Mutations in an antibody Fv against a DUF1904 protein

The surface this antibody covers on its target, a DUF1904 domain-containing protein from Clostridiaceae, is mostly helical, with short loops adjoining the helices. It is rich in acidic and basic side chains, with hydrophobic residues scattered among them. Every structure and every judgment of binding here comes from computation, not from experiment.

Target sequence: MLTISLHFPRCSGHERKNRLIKSIVFRVAGRFSLPDQDVRVIFYESEFRSDMEPNLGDFIHIDVVSCPPLVLEEKKALAEILKDEINIFSGTKVDDVSIFIMNSDCESFFE

Starting Fv: VH: QITLKESGPTLVKPTQTLTLTCTVSGFSLTDYNVHWIRQPPGKALEWLGVINARDIKEYNAAFMSRLTITKDNSKNQVVLTMNNMDPVDTATYYCARNGFATNVFEYWGQGTLVTVSS VL: DIQMTQSPSSLSASVGDRVTITCKASQDIYRYLAWYQQKPGKAPKLLIYDASKRHTGVPDRFSGSGYGTDFTFTISSLQPEDIATYFCQQDIRTPFTFGQGTKLEIK

Predicted complex (target, then binder):
């Protein structure tokens, strides 16, 4: 089970948000040999944010929780997938993307 | 550099079990997936299955009942076992490694032709 | 399973010609399409991934385009060493599936 929380500034394009979510589910499930339903992606938009620099683009933040744990090379691959999908969604390279990938044991996952 | 090499028998009789070994070098089996793919003579490639860095396996449903993939990380070996071979299973068998962040096959073994006949 | 259909099955062209091969997926695969070159008796060689990205060391005469279900592979100026079979692969979902191939010959 991977849960992926995408935190964006306000943005438009309902269809492109859905395509981003689907692309991440399929690409991550395929790379890590998971069923599609074991990859949950949530798109959040926030109005109140700490990025106040008028000459910089807004930052994008991603939290991932994984059980069973990912090894370091898998975490690096997941980060590359997520950054690539963000760049495609944005139509340009986004420099300010932060990603936390947190491992959990599956005893902490309740369904 | 990164290499994969298939080894095993080149001739198998119908109903026998095929065992092929993929020996890898230049990367760790704890970091990458290894896939088995075959190509019948003059036909399209067929994906057979994968074993991932965490020993999770996935098989093509068409072969799932007779296919087993295992590995030994310390020996750099991935093993394909296919039961109940039939003449239609005559093919070149490849092992391949995925890309760092993709499911495309960046590195392939040279392949080994397995002929199934009486 | 996602079926991949290539066109044409064979193609004959002259050195310097522009060559185009198409690949259709039976369902939306987004950009997750790869192109391979295979010479007789050899393993496939990755040329293009993510529909349009050239793999390291691949000459820029090779290109790909497309999104969704319809994809195109192009050799801008055919060279004698480009004689091979070319095929596509979807890499979005297992089982990963391949086109039947396009055999390219020099006339």
């Amino acid at each position: 089970m991977l849960t992926i929380s995408l935190h964006f500034p306000r943005c438009s394009g309902h269809e492109r948000k859905n395509r981003l979510i689907k692309s991440i589910v399929f690409r991550v499930a395929g790379r890590f040999s998971l069923p599609d339903q074991d990859v949950r992606v949530i798109f959040y938009e926030s109005e109140f944010r700490s990025d106040m620099e008028p000459n910089l683009g807004d930052f994008i933040h991603i939290d991932v929780v994984s059980c069973p744990p990912l090894v370091l090379e898998e975490k690096k691959a997941l980060a590359e997938i997520l950054k690539d999908e963000i760049n495609i969604f944005s139509g340009t390279k986004v420099d300010d993307v932060s990603i936390f990938i947190m491992n959990s044991d599956c005893e902490s996952f309740f369904e | 550099q990164i290499t994969l090499k298939e080894s095993g028998p080149t001739l198998v009789k119908p109903t026998q079990t095929l065992t092929l070994t993929c020996t890898v070098s230049g990367f760790s089996l704890t970091d990458y997936n290894v896939h088995w793919i075959r190509q019948p003579p003059g036909k399209a490639l067929e994906w057979l299955g994968v074993i991932n860095a965490r020993d999770i396996k996935e098989y093509n449903a068409a072969f799932m009942s007779r296919l087993t993939i295992t590995k030994d990380n310390s020996k750099n070996q991935v093993v394909l076992t296919m039961n109940n071979m039939d003449p239609v299973d005559t093919a070149t068998y490849y092992c391949a490694r995925n890309g760092f962040a993709t499911n495309v096959f960046e590195y392939w073994g040279q392949g080994t032709l397995v002929t199934v006949s009486s | 399973d996602i079926q991949m259909t290539q066109s044409p099955s064979s193609l004959s062209a002259s050195v310097g010609d522009r060559v185009t091969i198409t690949c259709k997926a039976s369902q939306d695969i987004y950009r997750y399409l790869a192109w391979y070159q295979q010479k007789p008796g050899k393993a496939p060689k990755l040329l293009i991934y993510d529909a349009s990205k050239r793999h390291t060391g691949v000459p820029d005469r090779f290109s790909g385009s497309g999104y969704g279900t319809d994809f195109t592979f192009t050799i801008s100026s055919l060279q004698p060493e480009d004689i091979a079979t070319y095929f596509c692969q979807q890499d979005i979902r297992t089982p990963f599936t391949f086109g039947q191939g396009t055999k390219l010959e020099i006339k």

Numbering runs sequentially along each chain and follows no antibody scheme. At the start, the heavy chain meets the target around G30 to F32 and along the helix from E73 to E80. The light chain covers target F26 and R27 and reaches R19, K22, D84, E85 and I88. Each variant is built on the working design, the best so far, and compared with it.

Light-chain I92A shortens a CDR-L3 isoleucine that rests against target F26. The mutation is predicted to diminish binding sharply, and the variant has no reliable bound structure. Alanine is probably too short to cover the phenyl ring, so a hydrophobic contact would be lost.

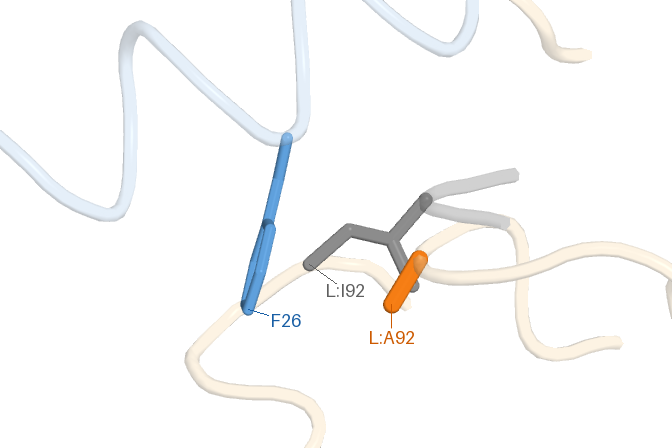
Light-chain I92A beside target F26, with the old side chain in gray, the new one in orange and the target in blue, as in all the close-ups. Here and below, any dashes link polar atoms that lie close in one sampled model; the text counts only contacts that most of the models share.

Light-chain Y32T + D50R replaces a tyrosine that lies against target R27 and hydrogen bonds to E85, along with an aspartate close to the like-charged target D84. This variant is expected to be a much weaker binder, and its placement is uncertain. Arginine looks a good partner for D84, but it may be repelled by target R27, while threonine lacks the tyrosine's reach. Either mutation could be responsible.

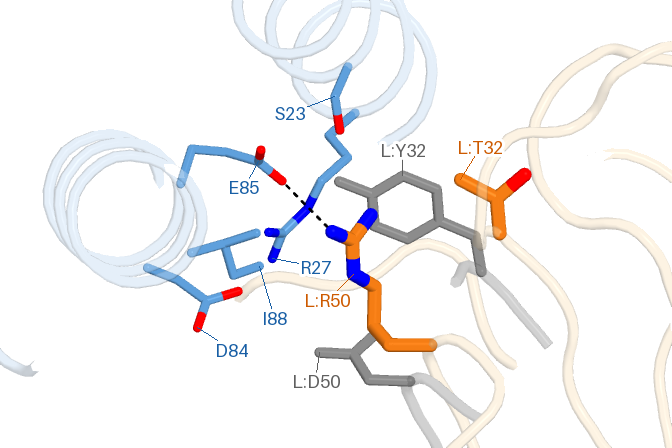
Light-chain Y32T + D50R with target S23, R27, D84, E85 and I88.

Heavy-chain R54G removes a CDR-H2 side chain that presses against target E74 and forms a salt bridge with it. The change is predicted to be severely damaging, and no convincing complex emerges. The likely cost is the charge pair, though glycine may also loosen the loop.

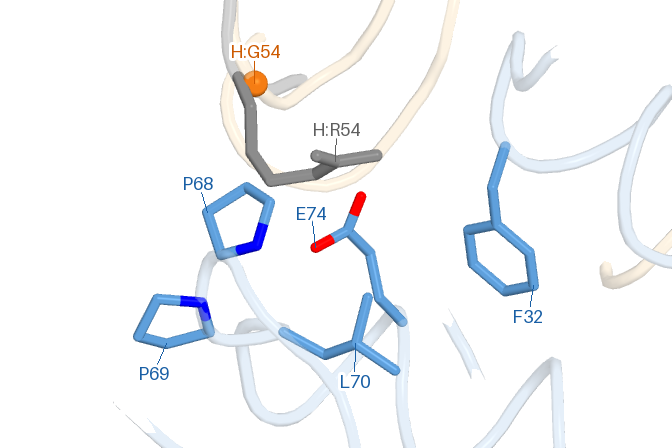
Heavy-chain R54G, laid onto the earlier design's pose, with target F32, P68, P69, L70 and E74.

Heavy-chain I56R changes a CDR-H2 residue that only grazes target S33. It is predicted to boost binding greatly and joins the working design. The arginine hydrogen bonds to the backbone of target S33 and lies along S33, L34 and P35, which suggests that a long side chain with a polar tip suits this loop. Elsewhere, heavy-chain Y32 settles against target R31 and E73 and hydrogen bonds to E73. Light-chain Y30 loses its packing against target K22, and light-chain Y32 its hydrogen bond to target E85.

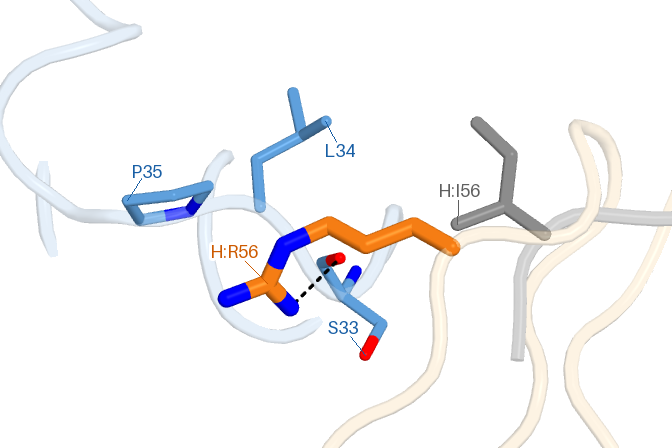
Heavy-chain I56R with target S33, L34 and P35.

In CDR-H3, heavy-chain A101F + T102S alters an alanine touching target E80 and a threonine that just brushes target R31. The pair is predicted to diminish binding greatly, leaving no dependable model of the interface. A phenyl ring may not fit where a methyl group meets the helix, but the serine's share cannot be separated out.

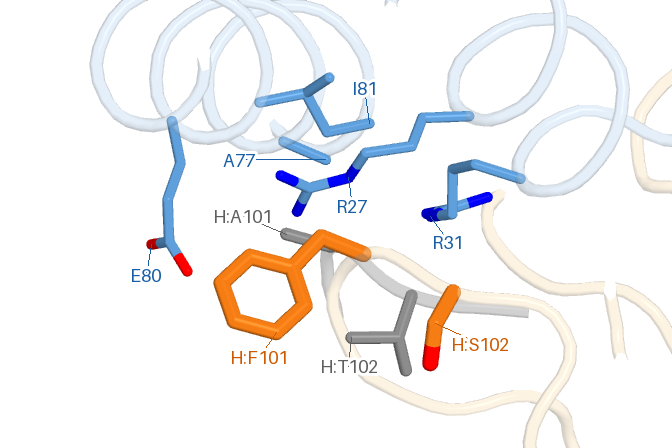
Heavy-chain A101F + T102S, superposed on the earlier design's pose, with target R27, R31, A77, E80 and I81.

Heavy-chain F100I exchanges a ring that spreads over target E73, K76, A77 and E80, at a position whose backbone hydrogen bonds to target R31. The result is expected to be a far weaker binder, with no settled position on the target. Isoleucine is still hydrophobic, so the broad, flat shape of phenylalanine is probably what this helix face needs.

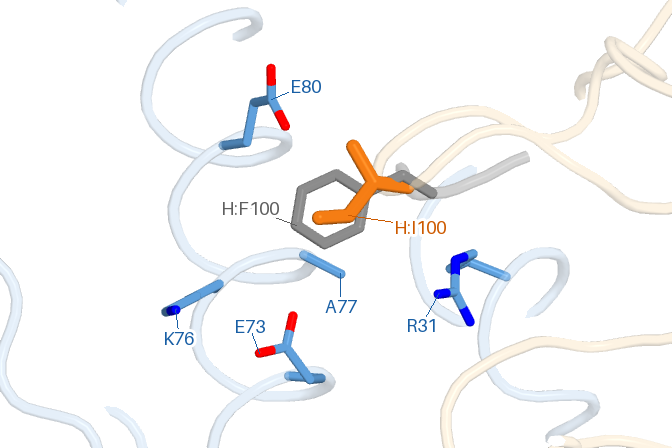
Heavy-chain F100I with target R31, E73, K76, A77 and E80.

Heavy-chain N52M + R56W replaces the asparagine that hydrogen bonds to the backbone of target F32 and S33, and the arginine running along target S33 to P35. Together they are predicted to be highly damaging, and the new contacts cannot be assigned. Both replacements are largely nonpolar and may leave the loop's backbone without good hydrogen-bond partners.

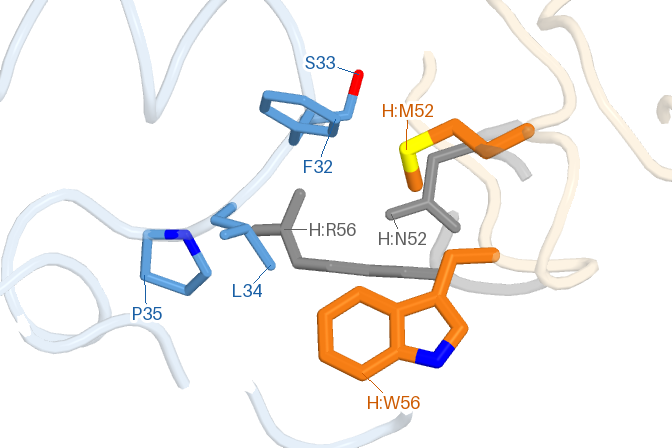
Heavy-chain N52M + R56W with target F32, S33, L34 and P35.

Heavy-chain F100Y adds a hydroxyl to the ring lying on the target helix between E73 and E80. This is predicted to diminish binding steeply, and no trustworthy complex results. Aromatic character alone seems insufficient: the hydroxyl may crowd the helix or be buried without a partner.

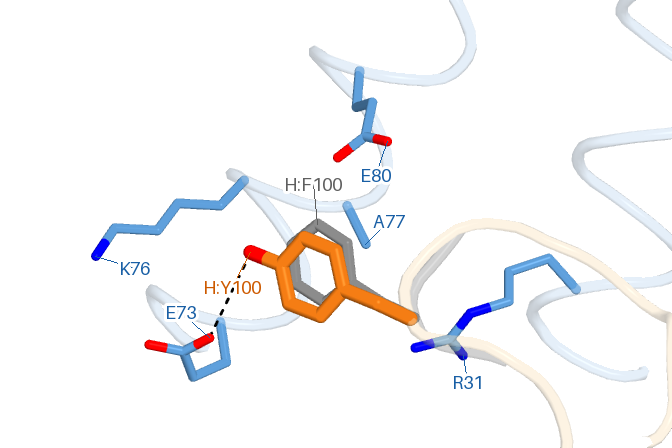
Heavy-chain F100Y beside target R31, E73, K76, A77 and E80.

Heavy-chain A101Q lengthens the small side chain that touches target E80. The variant is expected to be a much weaker binder and cannot be placed with confidence. Since this mutation stands alone, it strengthens the inference from the phenylalanine-containing pair that the position has little room, whether for polar or nonpolar bulk.

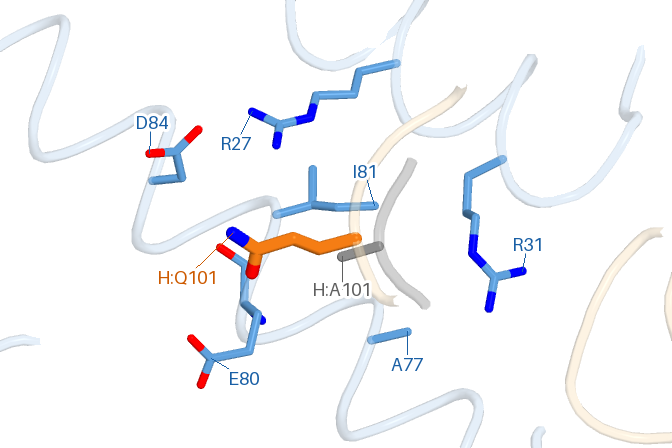
Heavy-chain A101Q with target R27, R31, A77, E80, I81 and D84.

Heavy-chain N33Q extends a CDR-H1 amide that hydrogen bonds to the backbone of target R31. The mutation is predicted to be tolerated, with essentially no change, and the working design keeps asparagine. Glutamine bonds instead to the backbone of target G30 and S33 and to the S33 side chain, against which it also rests. Heavy-chain N103 gains a hydrogen bond to target R31 as heavy-chain D31 loses one, and light-chain Y32 meets target S23. It looks like an even trade of polar contacts.

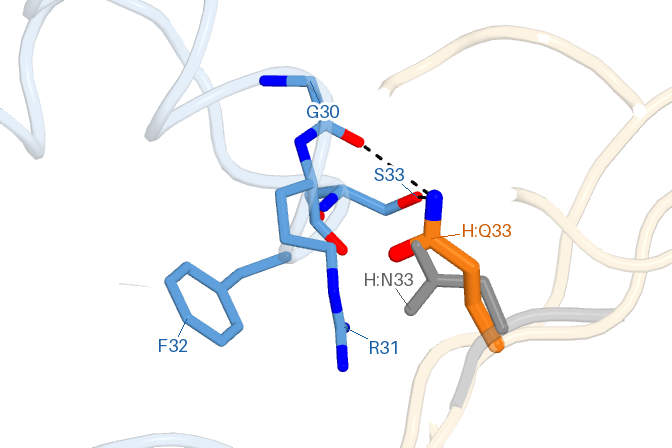
Heavy-chain N33Q with target G30, R31, F32 and S33.

Heavy-chain T30S + light-chain D91G changes a threonine at the fringe of target V71 and E74 and an aspartate with no persistent target contact. The combination is predicted to be advantageous, and both mutations are carried forward. The serine remains peripheral and the glycine makes no lasting contact, so the contacts do not explain the gain, and neither mutation can be credited alone.

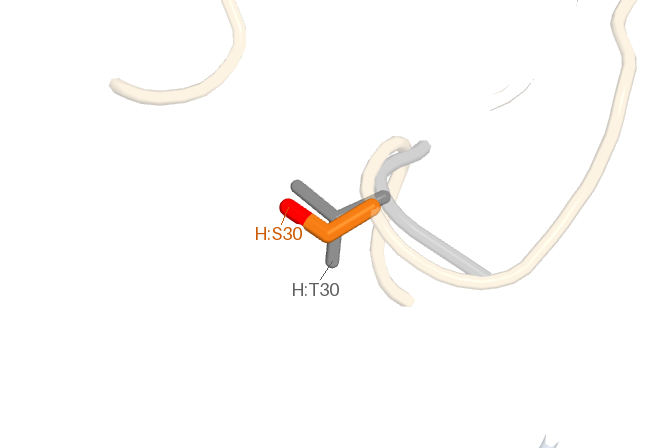
Heavy-chain T30S, with no target residue near enough to draw.

Heavy-chain N33V replaces the amide that now hydrogen bonds both to the backbone of target R31 and to target S33. It is predicted to be strongly damaging. Valine only skims target R31, heavy-chain V50 loses contact with target S33, and gains elsewhere, including the light-chain Y32 bond to target E85, do not compensate. With glutamine tolerated and valine not, hydrogen bonding appears to be what matters here.

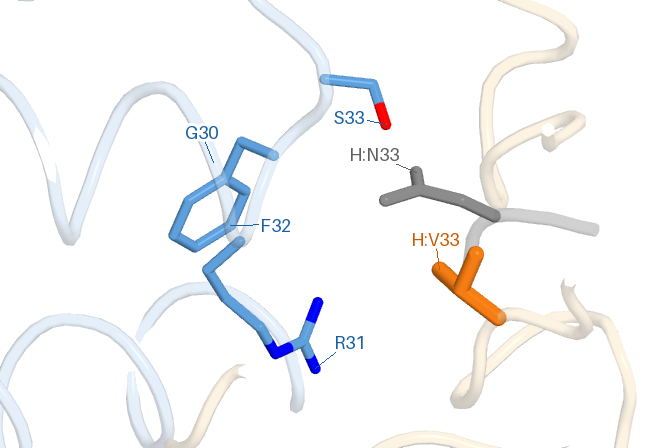
Heavy-chain N33V beside target G30, R31, F32 and S33.

Heavy-chain S30T + Y32G restores the threonine on the edge of target V71 and E74, and removes a tyrosine that leans on target R31 and E73 and hydrogen bonds to the latter. This is expected to be a far weaker binder, with no well-defined bound arrangement. Losing the ring is the more plausible cause, since earlier designs form a modelled complex with the threonine, but the pair does not isolate it.

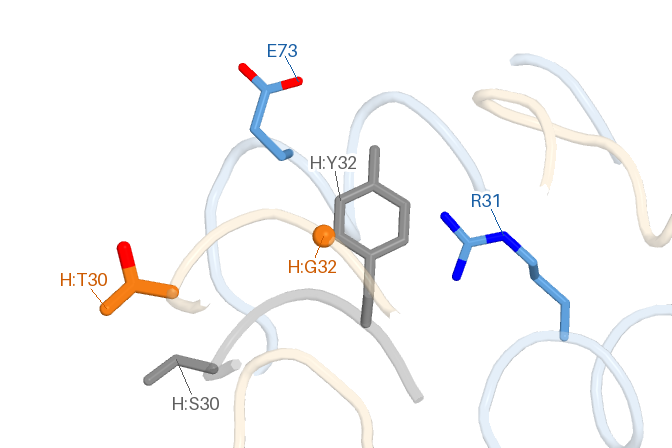
Heavy-chain S30T + Y32G with target R31 and E73.

Heavy-chain N52T + R54L alters the asparagine bonded to the backbone of target F32 and S33, and the arginine that touches target P68, bonds to the P69 backbone and pairs with E74. The mutations are predicted to diminish binding drastically, and the interface is left undetermined. Threonine may not reach the backbone, and leucine, like glycine before it, offers E74 no charge partner.

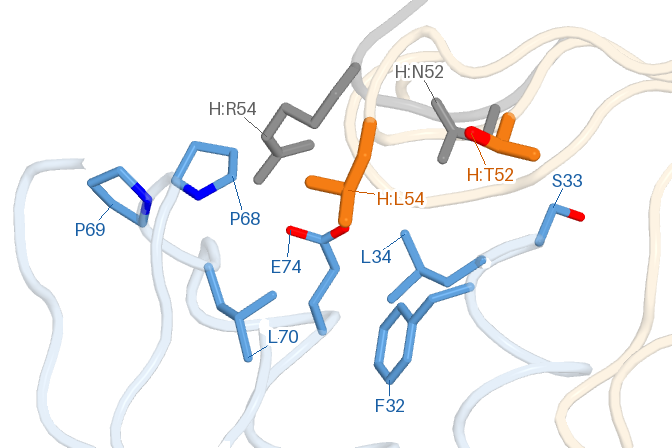
Heavy-chain N52T + R54L, laid onto the earlier design's pose, with target F32 to L34, P68 to L70 and E74.

Heavy-chain D31S replaces an aspartate that sits against target E73 while its backbone hydrogen bonds to target R31. The change is predicted to boost binding and enters the working design. Serine keeps the backbone bond and gives up the contact with E73. The likely benefit is the removal of a negative charge from beside the acidic target pair E73 and E74.

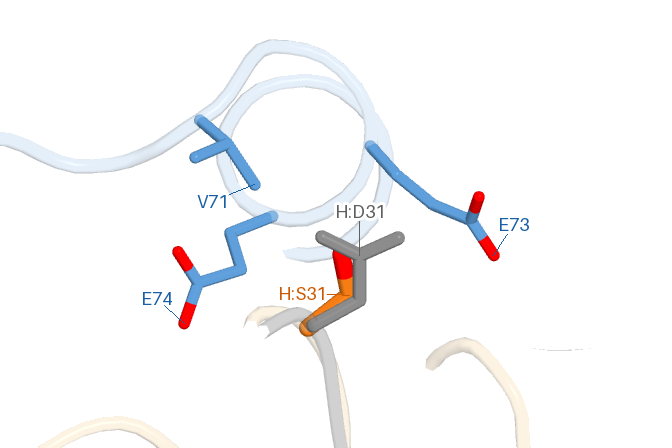
Heavy-chain D31S with target V71, E73 and E74.

Heavy-chain G99R puts a long, basic side chain on a CDR-H3 residue that scarcely reaches target R31. It is predicted to be very damaging, and there is no credible complex to inspect. The loop may need glycine's small size or backbone freedom, and repulsion from target R31 is also possible.

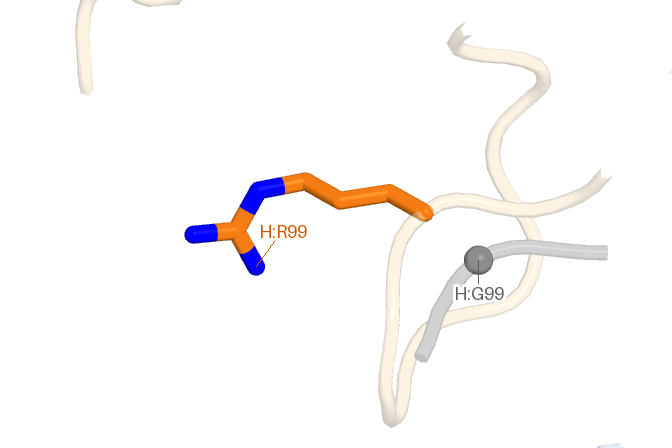
Heavy-chain G99R, with no target residue close enough to show.

Heavy-chain A53R + light-chain K53Y changes an alanine in marginal contact with target E74, and a lysine that forms a salt bridge with target D84 while lying near the like-charged R27. The variant is expected to be a much weaker binder, and its contacts are uncertain. Tyrosine cannot keep the salt bridge, and the arginine may crowd CDR-H2 despite the nearby glutamate; either could account for the result.

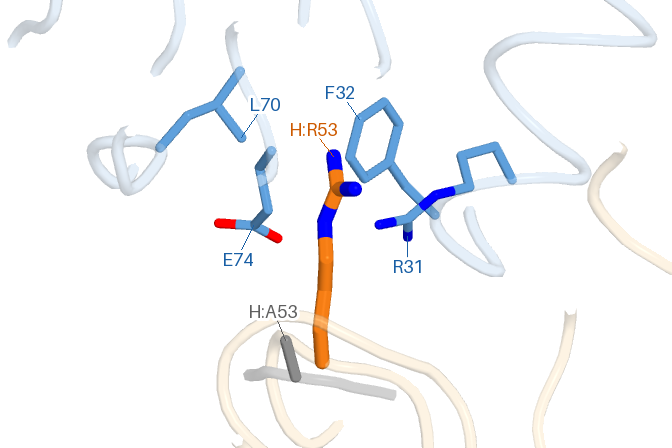
Heavy-chain A53R, superposed on the earlier design's pose, with target R31, F32, L70 and E74.

Heavy-chain Y32V swaps out the tyrosine that lies against target R31 and E73 and hydrogen bonds to E73. The mutation is predicted to diminish binding severely. Valine keeps only a glancing contact with target R31, while heavy-chain V50 loses target S33 and heavy-chain F100 loses target E73. Here the tyrosine is tested alone, and it appears to support neighbouring contacts as well as making its own, consistent with the earlier glycine-containing pair.

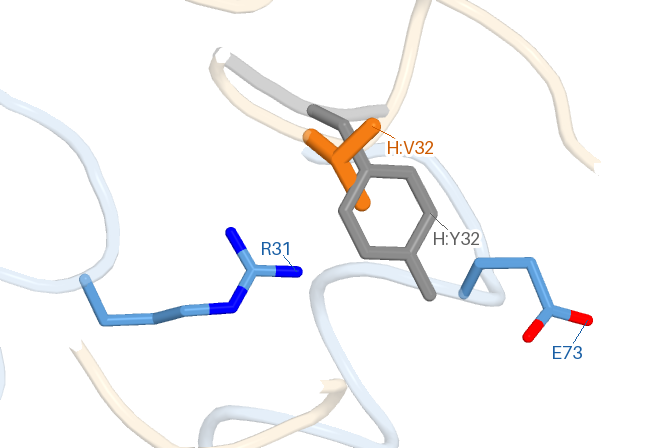
Heavy-chain Y32V with target R31 and E73.

The best design of the series carries heavy-chain T30S + D31S + I56R and light-chain D91G. It is expected to be a far stronger binder than the starting Fv, and its interface is modelled with confidence.

Final Fv: VH: QITLKESGPTLVKPTQTLTLTCTVSGFSLSSYNVHWIRQPPGKALEWLGVINARDRKEYNAAFMSRLTITKDNSKNQVVLTMNNMDPVDTATYYCARNGFATNVFEYWGQGTLVTVSS VL: DIQMTQSPSSLSASVGDRVTITCKASQDIYRYLAWYQQKPGKAPKLLIYDASKRHTGVPDRFSGSGYGTDFTFTISSLQPEDIATYFCQQGIRTPFTFGQGTKLEIK

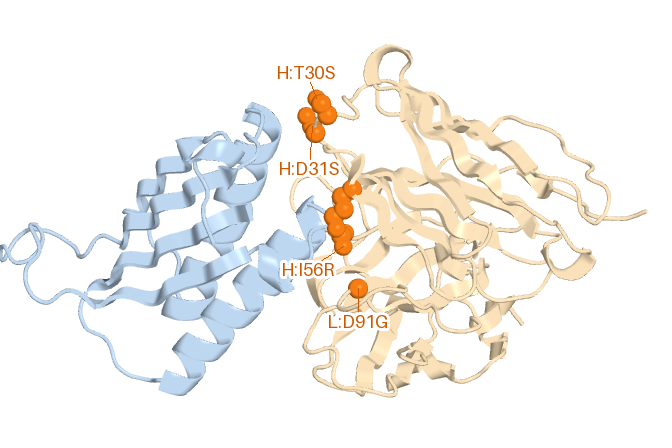
The whole final complex, with the target in pale blue, the binder in pale orange and the side chains that differ from the start as orange spheres.

Against this target, the predictions favor a heavy chain that offers hydrogen bonds to the backbone from target R31 to S33. That means an amide at heavy-chain 33, arginine at 56 and probably asparagine at 52, which is only changed in pairs. Around the acidic target E73 and E74, they favor arginine at heavy-chain 54, tyrosine at 32 and a neutral serine at 31. Along the same helix, they favor phenylalanine at heavy-chain 100, flanked by small residues, glycine at 99 and alanine at 101.

On the light chain, the predictions favor isoleucine at 92 to cover target F26. Light-chain Y32 against target R27 and light-chain K53 opposite target D84 also seem worth keeping, though that evidence comes from paired mutations, as does the support for heavy-chain S30 with light-chain G91. The changes to avoid are added bulk in this part of CDR-H3, even a hydroxyl on the phenylalanine, an acidic side chain beside target E73, nonpolar replacements for the hydrogen-bonding residues, and shortening of the side chains that lie across the target's surface.